Designing a minibinder against a Variovorax XRE-family transcriptional regulator

The starting design was a 94-residue minibinder that rested its second and third helices, and the loop between them, against an XRE-family transcriptional regulator from Variovorax. All structures and binding effects described here were computed, not measured.

Target sequence: MATLLSPTAHTMRQRFGEWLKTRREDAGVTQLEMSKILGHSYVSMVSQVERGRSLIPPPDLRAWAEAINVKPKEFALQYLYWCHPEASAMLTGVDPFEAEGLEPNPKGAAANPGGHSAAAKKAKKK

Starting design: SRSIKELLEDFLESQGVEVRGKGYTLDQLVEKFQDLEPDDGTEVSQERIEKEQRVVQALYDEDVARAIAALREYASTFNNPTARKLLEHLERNQ

Backbone model:
């Protein structure tokens, strides 16, 4: 069975996917054409990344950027911002979750059974 | 018999996606079919991507029999109601 994504992680991946789709369409490239340029004929991979259901393998980032005529630095910055927001924040000093108005991991009060914070959720309301 | 493009257009129309008369290519129609997949909040495994790719490749190759076989295998492994409906559509029009 596939792993359930946290709602915030899923939202961030979807926003990357929307950006990616916009750039691909602006370049006039279909998902099939992009998969052929990437050399592995995985149109389903492009589709799933654009829908926030998968991540681009990091070694492939330059090839994906070049396939849709995006400068590799710009592509990498977008990828980090949306898909690895913690790393992006360490590099830039800007917290993408805060900038987007999202909770980093919706862990809430369920992580603290006695009204005391600092513990992970144990699936029970206290 | 009807082409994959025609079968896929009919299927998409049956699902409420207006495509007839719009000049969409087979590439675009397959993309619209993939967009109908319900989002259950799960990350898609490499195994699922590979099995889905076999379905999509059969559609691009316009091989109805191979598309049906690939859809049967995909639907037996993963719960995707849209893929099951396409399978039924293709089987009825074979």
């Amino acid at each position: 069975m596939a792993t359930l994504l946290s709602p915030t992680a899923h939202t961030m991946r979807q926003r990357f996917g929307e950006w990616l789709k916009t750039r691909r369409e602006d370049a006039g490239v279909t998902q099939l054409e992009m998969s052929k340029i990437l050399g592995h004929s995985y149109v389903s991979m492009v589709s799933q990344v654009e829908r926030g259901r998968s991540l681009i393998p990091p070694p492939d980032l330059r090839a994906w950027a070049e396939a849709i005529n995006v400068k590799p630095k710009e592509f990498a910055l977008q990828y980090l911002y949306w898909c690895h927001p913690e790393a992006s924040a360490m590099l830039t000093g800007v917290d993408p979750f805060e900038a987007e108005g999202l909770e980093p991991n919706p862990k809430g009060a369920a992580a603290n059974p006695g009204g005391h914070s600092a513990a992970a959720k144990k699936a029970k309301k206290k | 018999s009807r082409s994959i493009k025609e079968l896929l257009e009919d299927f998409l129309e049956s699902q409420g996606v207006e495509v007839r008369g719009k000049g969409y290519t087979l590439d675009q129609l397959v993309e619209k079919f993939q967009d109908l997949e319900p989002d259950d909040g799960t990350e898609v495994s490499q195994e699922r991507i590979e099995k889905e790719q076999r379905v999509v490749q059969a559609l691009y190759d316009e091989d109805v029999a191979r598309a049906i076989a690939a859809l049967r295998e995909y639907a037996s492994t993963f719960n995707n109601p849209t893929a099951r409906k396409l399978l039924e559509h293709l089987e009825r029009n074979q």

On binder helix 2, Glu31 and Asp35 formed salt bridges with target Lys21, and Glu31 also paired with target Arg24. The acidic loop ran past target Arg13, Arg51 and Arg53, while helix 3 lay along target residues 41 to 45. Each candidate was made by mutating the parent sequence, meaning the best binder so far.

With Asp39Thr + Ile49Ala, the parent sequence was predicted to remain by far the better binder. Loop residue Asp39 had hydrogen-bonded to target His10 and Gln14, and Ile49 in helix 3 had rested against target Ser44 and Met45. The candidate could not be placed reliably, perhaps because it gave up both polar and nonpolar contact.

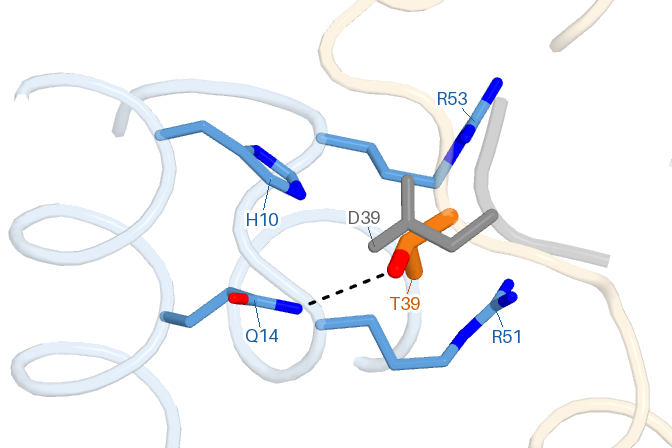
Asp39Thr near target His10, Gln14, Arg51 and Arg53, with the old side chain gray, the new one orange and target residues blue. Throughout, dashed lines are the polar contacts of just the one model drawn; only those that persist from model to model count as bonds in the text.

Per the model, Asp39Phe + Glu43Ile probably impaired recognition severely. Hydrophobic side chains could reproduce neither the hydrogen bonds of Asp39 nor the salt bridge from loop residue Glu43 to target Arg13. No dependable binding geometry emerged.

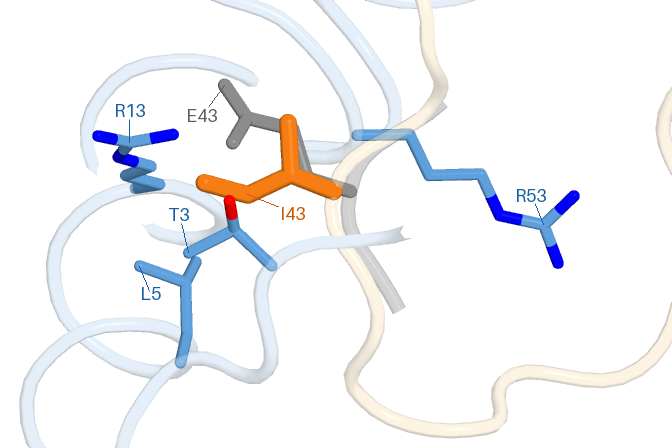
Glu43Ile with target Thr3, Leu5, Arg13 and Arg53.

Asp40Tyr + Glu52His + Tyr60Met was evaluated next and gave a much looser predicted binder. Asp40 had paired with target Arg53, Glu52 had hydrogen-bonded to target Gln48, and Tyr60 had covered target Leu32 and Val43. The new complex was too uncertain to show which change mattered.

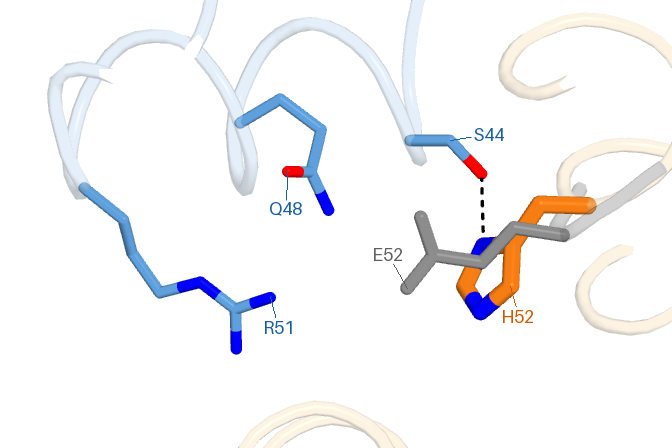
Glu52His with target Ser44, Gln48 and Arg51.

Once Glu52Gln was introduced, the binder was predicted to bind more tightly, and this candidate became the parent sequence. The amide in helix 3 still touched target Ser44 and hydrogen-bonded to target Gln48, suggesting that the negative charge was unnecessary. Elsewhere, binder Gln34 traded a hydrogen bond with target Arg51 for one with target Ser47.

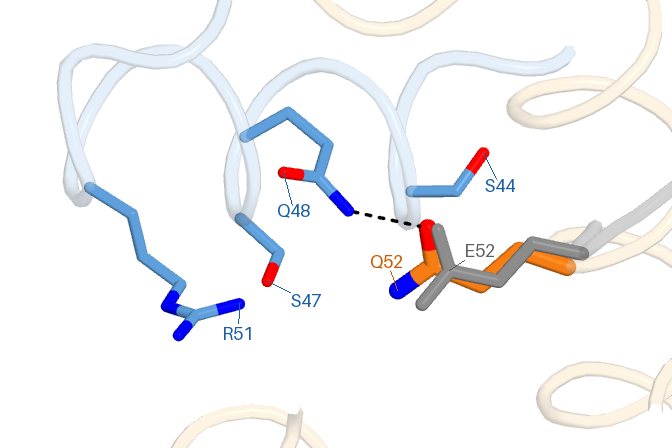
Glu52Gln with target Ser44, Ser47, Gln48 and Arg51.

With Glu37Arg, the parent sequence was expected to be much the better binder. Loop residue Glu37 had formed a hydrogen bond with target Gln48 and a salt bridge with target Arg51. The candidate had no reliable placement, plausibly because a positive charge now faced the target's arginines.

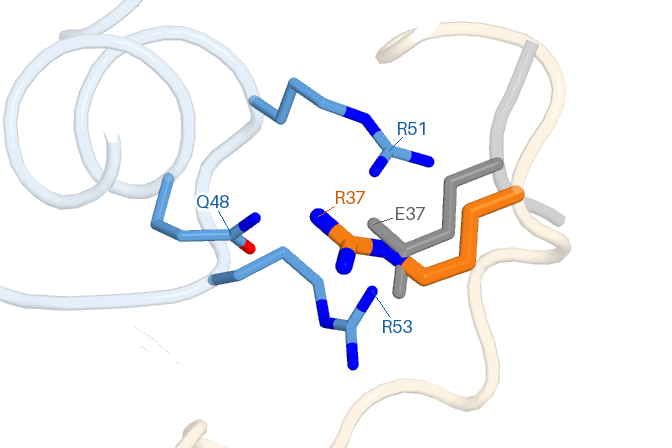
Glu37Arg with target Gln48, Arg51 and Arg53.

Per the model, Gln52Tyr + Gln53Asp probably enhanced recognition, and both mutations were carried forward. Tyr52 stayed against target Ser44 but lost the hydrogen bond to target Gln48. Asp53 kept hydrogen bonds to the backbone of target Val43 and Ser44 and to the serine side chain, and it touched target Tyr42 in place of Ser41. A short carboxylate suits backbone amides near the start of a helix, which may have helped, though neither mutation was tested alone.

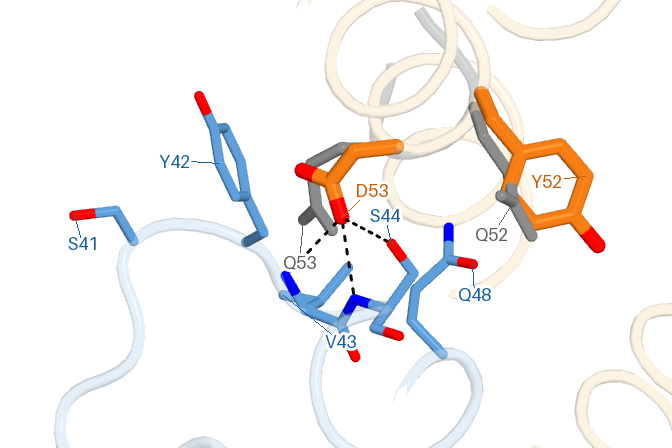
Gln52Tyr + Gln53Asp with target Ser41, Tyr42, Val43, Ser44 and Gln48, the old binder laid onto the new pose.

The next candidate, Glu50Lys + Asp53Glu, was a looser binder than the parent sequence in the prediction. Glu50 in helix 3 had leaned on and hydrogen-bonded to target Tyr42, whereas lysine found no lasting partner. The longer Glu53 still bonded to target Ser44 but no longer to the backbone of target Val43. Either loss could have contributed.

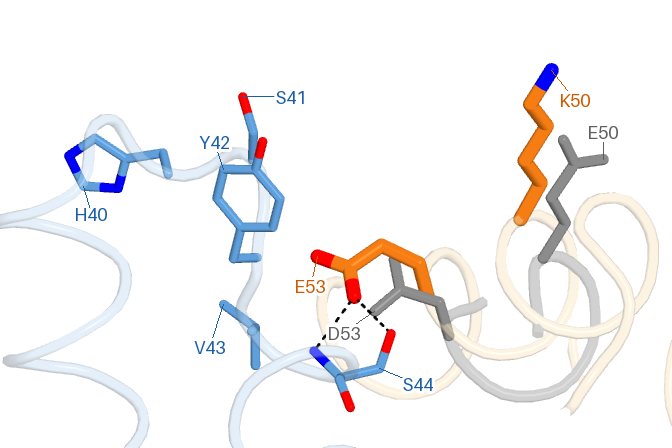
Glu50Lys + Asp53Glu with target His40, Ser41, Tyr42, Val43 and Ser44.

Once Glu37Arg + Arg48Glu + Glu50Arg was in place, modelled binding became far looser. Arg37 replaced a salt bridge to target Arg53 with a like-charge approach, and Arg50 lost hold of target Tyr42. Glu48 removed a positive charge near target Arg53 but made no stable contact of its own.

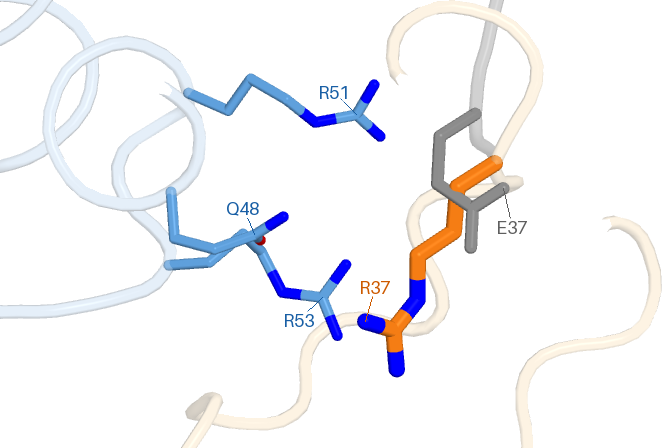
Glu37Arg with target Gln48, Arg51 and Arg53.

With Pro38Glu + Arg48Glu + Lys51Leu, the parent sequence was predicted to be outperformed, and all three mutations were kept. This time Glu48 in helix 3 formed a salt bridge with target Arg53, turning likely repulsion into attraction, although binder Glu37 gave up its own bridge to that arginine. Neither Glu38 in the loop nor Leu51 in helix 3 contacted the target consistently, so their contribution was unclear.

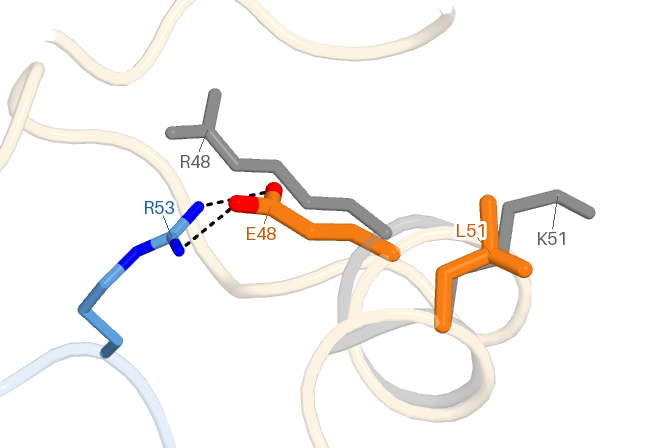
Arg48Glu + Lys51Leu with target Arg53.

Per the model, Asp35Glu + Tyr60Leu probably impaired recognition. The longer acid in helix 2 preserved the salt bridge to target Lys21. Leu60 in helix 3 reached target Leu32 but not Val43, so the aromatic ring may have covered this nonpolar patch better, though the pairing left the cause open.

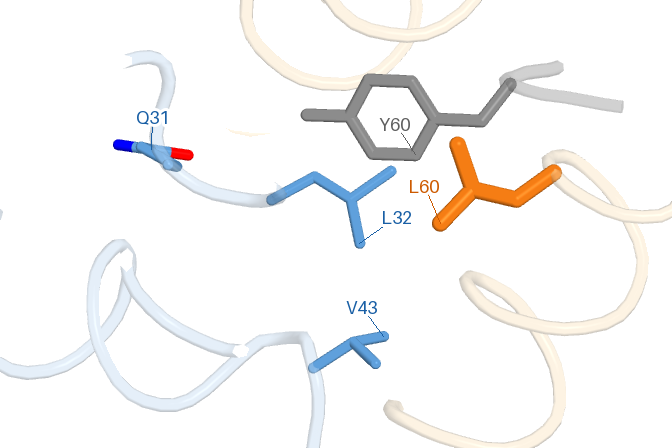
Tyr60Leu with target Gln31, Leu32 and Val43.

Glu37Arg + Glu50Arg came next and gave a far looser computed binder. Glu37 had lain against target Arg51; arginine made a backbone hydrogen bond there but brought its charge close to target Arg53. Arg50 only grazed target Tyr42, to which the glutamate had been hydrogen-bonded.

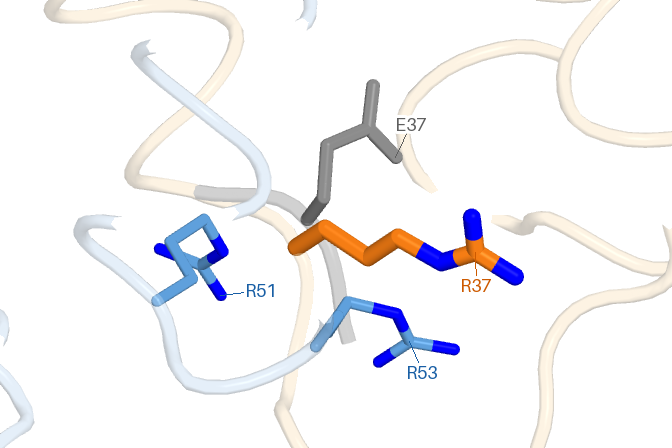
Glu37Arg with target Arg51 and Arg53, the old binder laid onto the new pose.

Once Glu37Arg + Glu50Arg + Tyr60Asn was introduced, the binder was expected to bind much more loosely. Both arginines behaved as in the previous candidate, and the small, polar Asn60 lost contact with target Val43. The salt bridge from binder Glu48 to target Arg53 also disappeared.

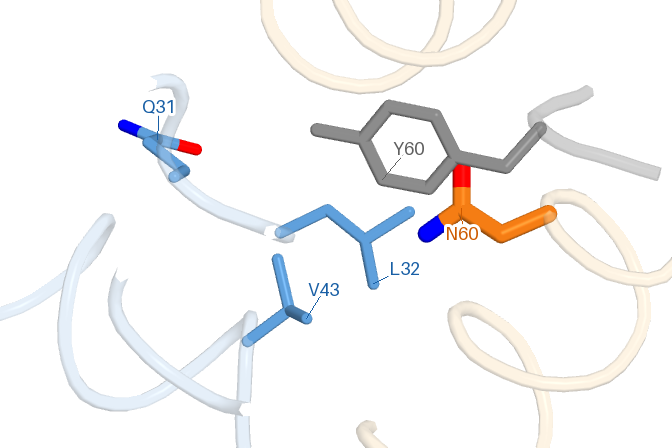
Tyr60Asn with target Gln31, Leu32 and Val43.

With Ile4Val + Glu37Arg, the parent sequence remained by far the better predicted binder. Position 4 in helix 1 had no lasting target contact with either side chain. Arg37 again sat near target Arg53, making charge repulsion the likelier explanation.

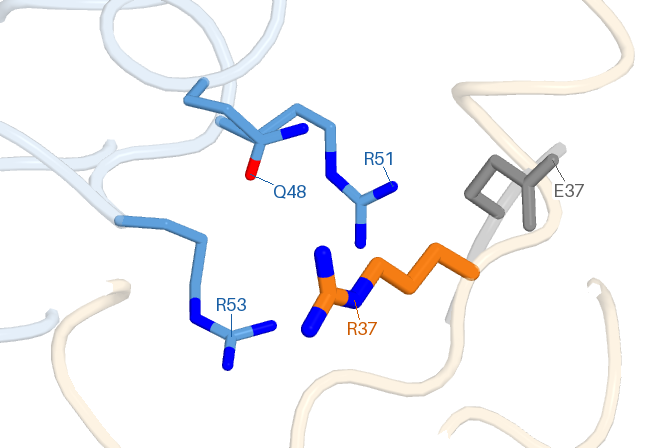
Glu37Arg with target Gln48, Arg51 and Arg53.

Per the model, Glu37Arg + Tyr60Asn probably impaired recognition greatly. Arg37 approached target Arg53, and Asn60 touched target Leu32 without reaching Val43. Keeping the binder's Glu50 was thus not enough to rescue this pair.

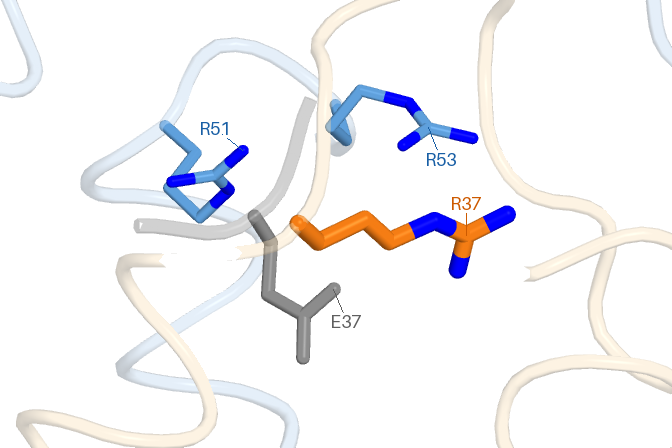
Glu37Arg with target Arg51 and Arg53.

Glu48Arg was then evaluated alone, and the result was a much looser predicted binder. Restoring the original arginine removed this position's salt bridge to target Arg53, and binder Asp40 and Thr42 lost their bonds to that residue too. This reversal supported the inference that Glu48 had mattered in the earlier three-mutation gain.

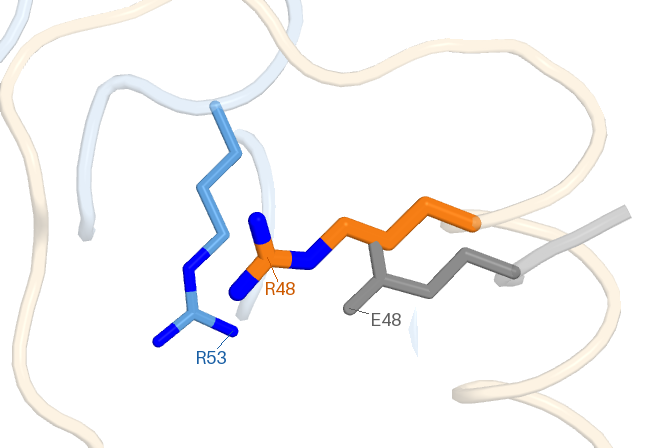
Glu48Arg with target Arg53.

Once Gly41Tyr was made, the binder was predicted to bind about as before, and the parent sequence was retained. The loop glycine had only brushed target Leu5 and His10. Tyrosine lay against target Pro7 and His10 and made a backbone hydrogen bond with target Leu5, while binder Glu43 lost contact with that leucine. The added contacts brought no evident net benefit.

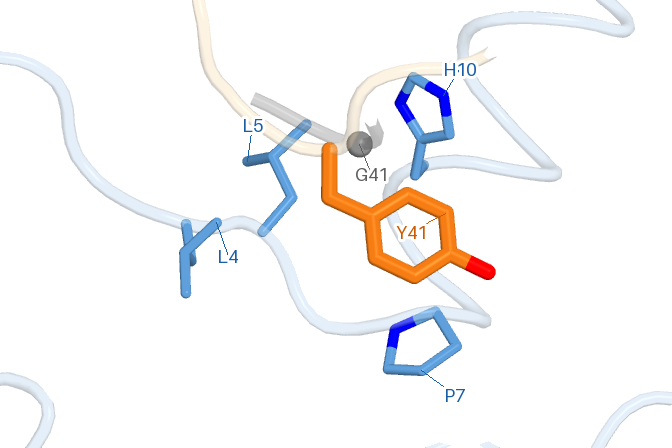
Gly41Tyr with target Leu4, Leu5, Pro7 and His10.

With Thr42Val + Glu48Arg + Tyr60Leu, the parent sequence was computed to be the better binder by a wide margin. Val42 lost the threonine's backbone hydrogen bond to target Arg53, and Arg48 put a like charge beside that residue in place of a salt bridge. Leu60 touched both target Leu32 and Val43 this time, which pointed toward the other mutations as the main cause.

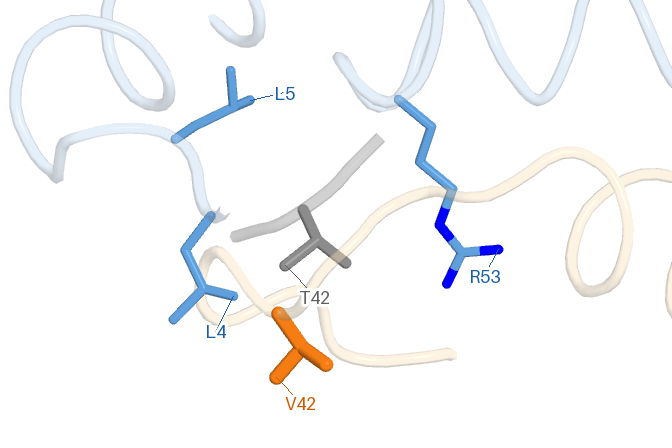
Thr42Val with target Leu4, Leu5 and Arg53.

Per the model, Glu50Arg alone probably impaired recognition severely. Arginine still lay against target Tyr42 but lacked the glutamate's hydrogen bond, and binder Asp40 lost its salt bridge to target Arg53. Mere contact with the tyrosine seemed a poor substitute for a carboxylate able to accept a hydrogen bond.

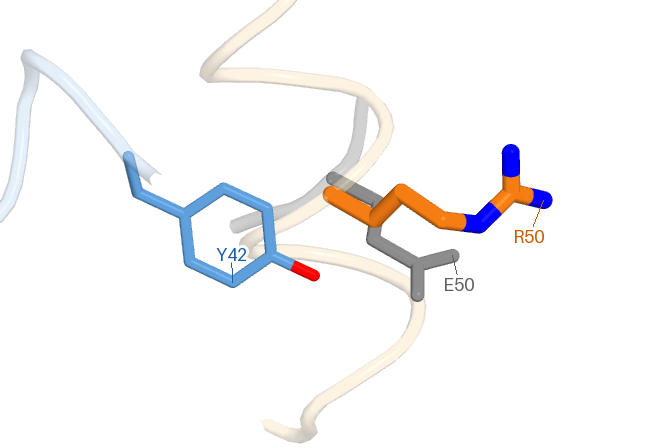
Glu50Arg with target Tyr42.

The best design overall carried Pro38Glu + Arg48Glu + Lys51Leu + Glu52Tyr + Gln53Asp relative to the start. It was predicted to bind far better than the starting design, with a confidently modelled interface.

Final design: SRSIKELLEDFLESQGVEVRGKGYTLDQLVEKFQDLEEDDGTEVSQEEIELYDRVVQALYDEDVARAIAALREYASTFNNPTARKLLEHLERNQ

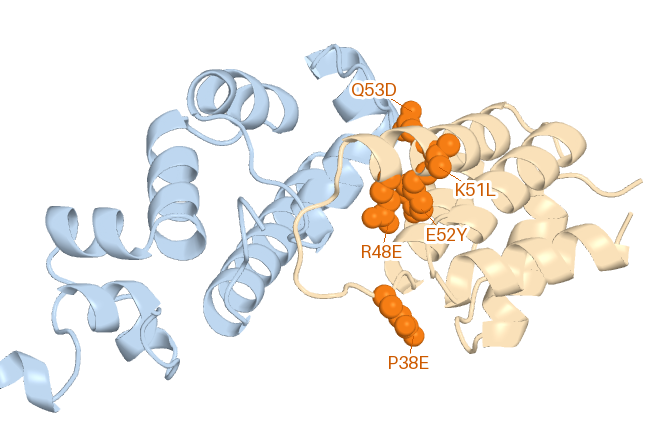
The final complex, with the target pale blue, the binder pale orange and side chains that differ from the start as orange spheres.

The predictions favored an acidic binder surface around target Arg51 and Arg53. Binder Asp40 and Glu48 formed salt bridges with target Arg53, binder Thr42 and Val44 added backbone hydrogen bonds to it, and binder Glu37 lay against target Arg51. Further salt bridges joined binder Glu31, Asp35 and Glu43 to target Arg24, Lys21 and Arg13, respectively, though none of these was tested in isolation.

Along binder helix 3, the predictions favored hydrogen-bond acceptors: Glu50 for target Tyr42, and a short Asp53 for the backbone of target Val43 and Ser44. Binder position 52 did well with uncharged glutamine or tyrosine. Binder Ile49 supplied nonpolar contact with target Tyr42 and Met45, as binder Tyr60 did with target Leu32 and Val43, although positions 49, 53 and 60 were only changed alongside others.

The clearest thing to avoid was arginine at binder position 37, 48 or 50, each of which alone sharply weakened predicted binding. Combinations that removed the loop acids at 39, 40 or 43, or replaced Tyr60, were also disfavored.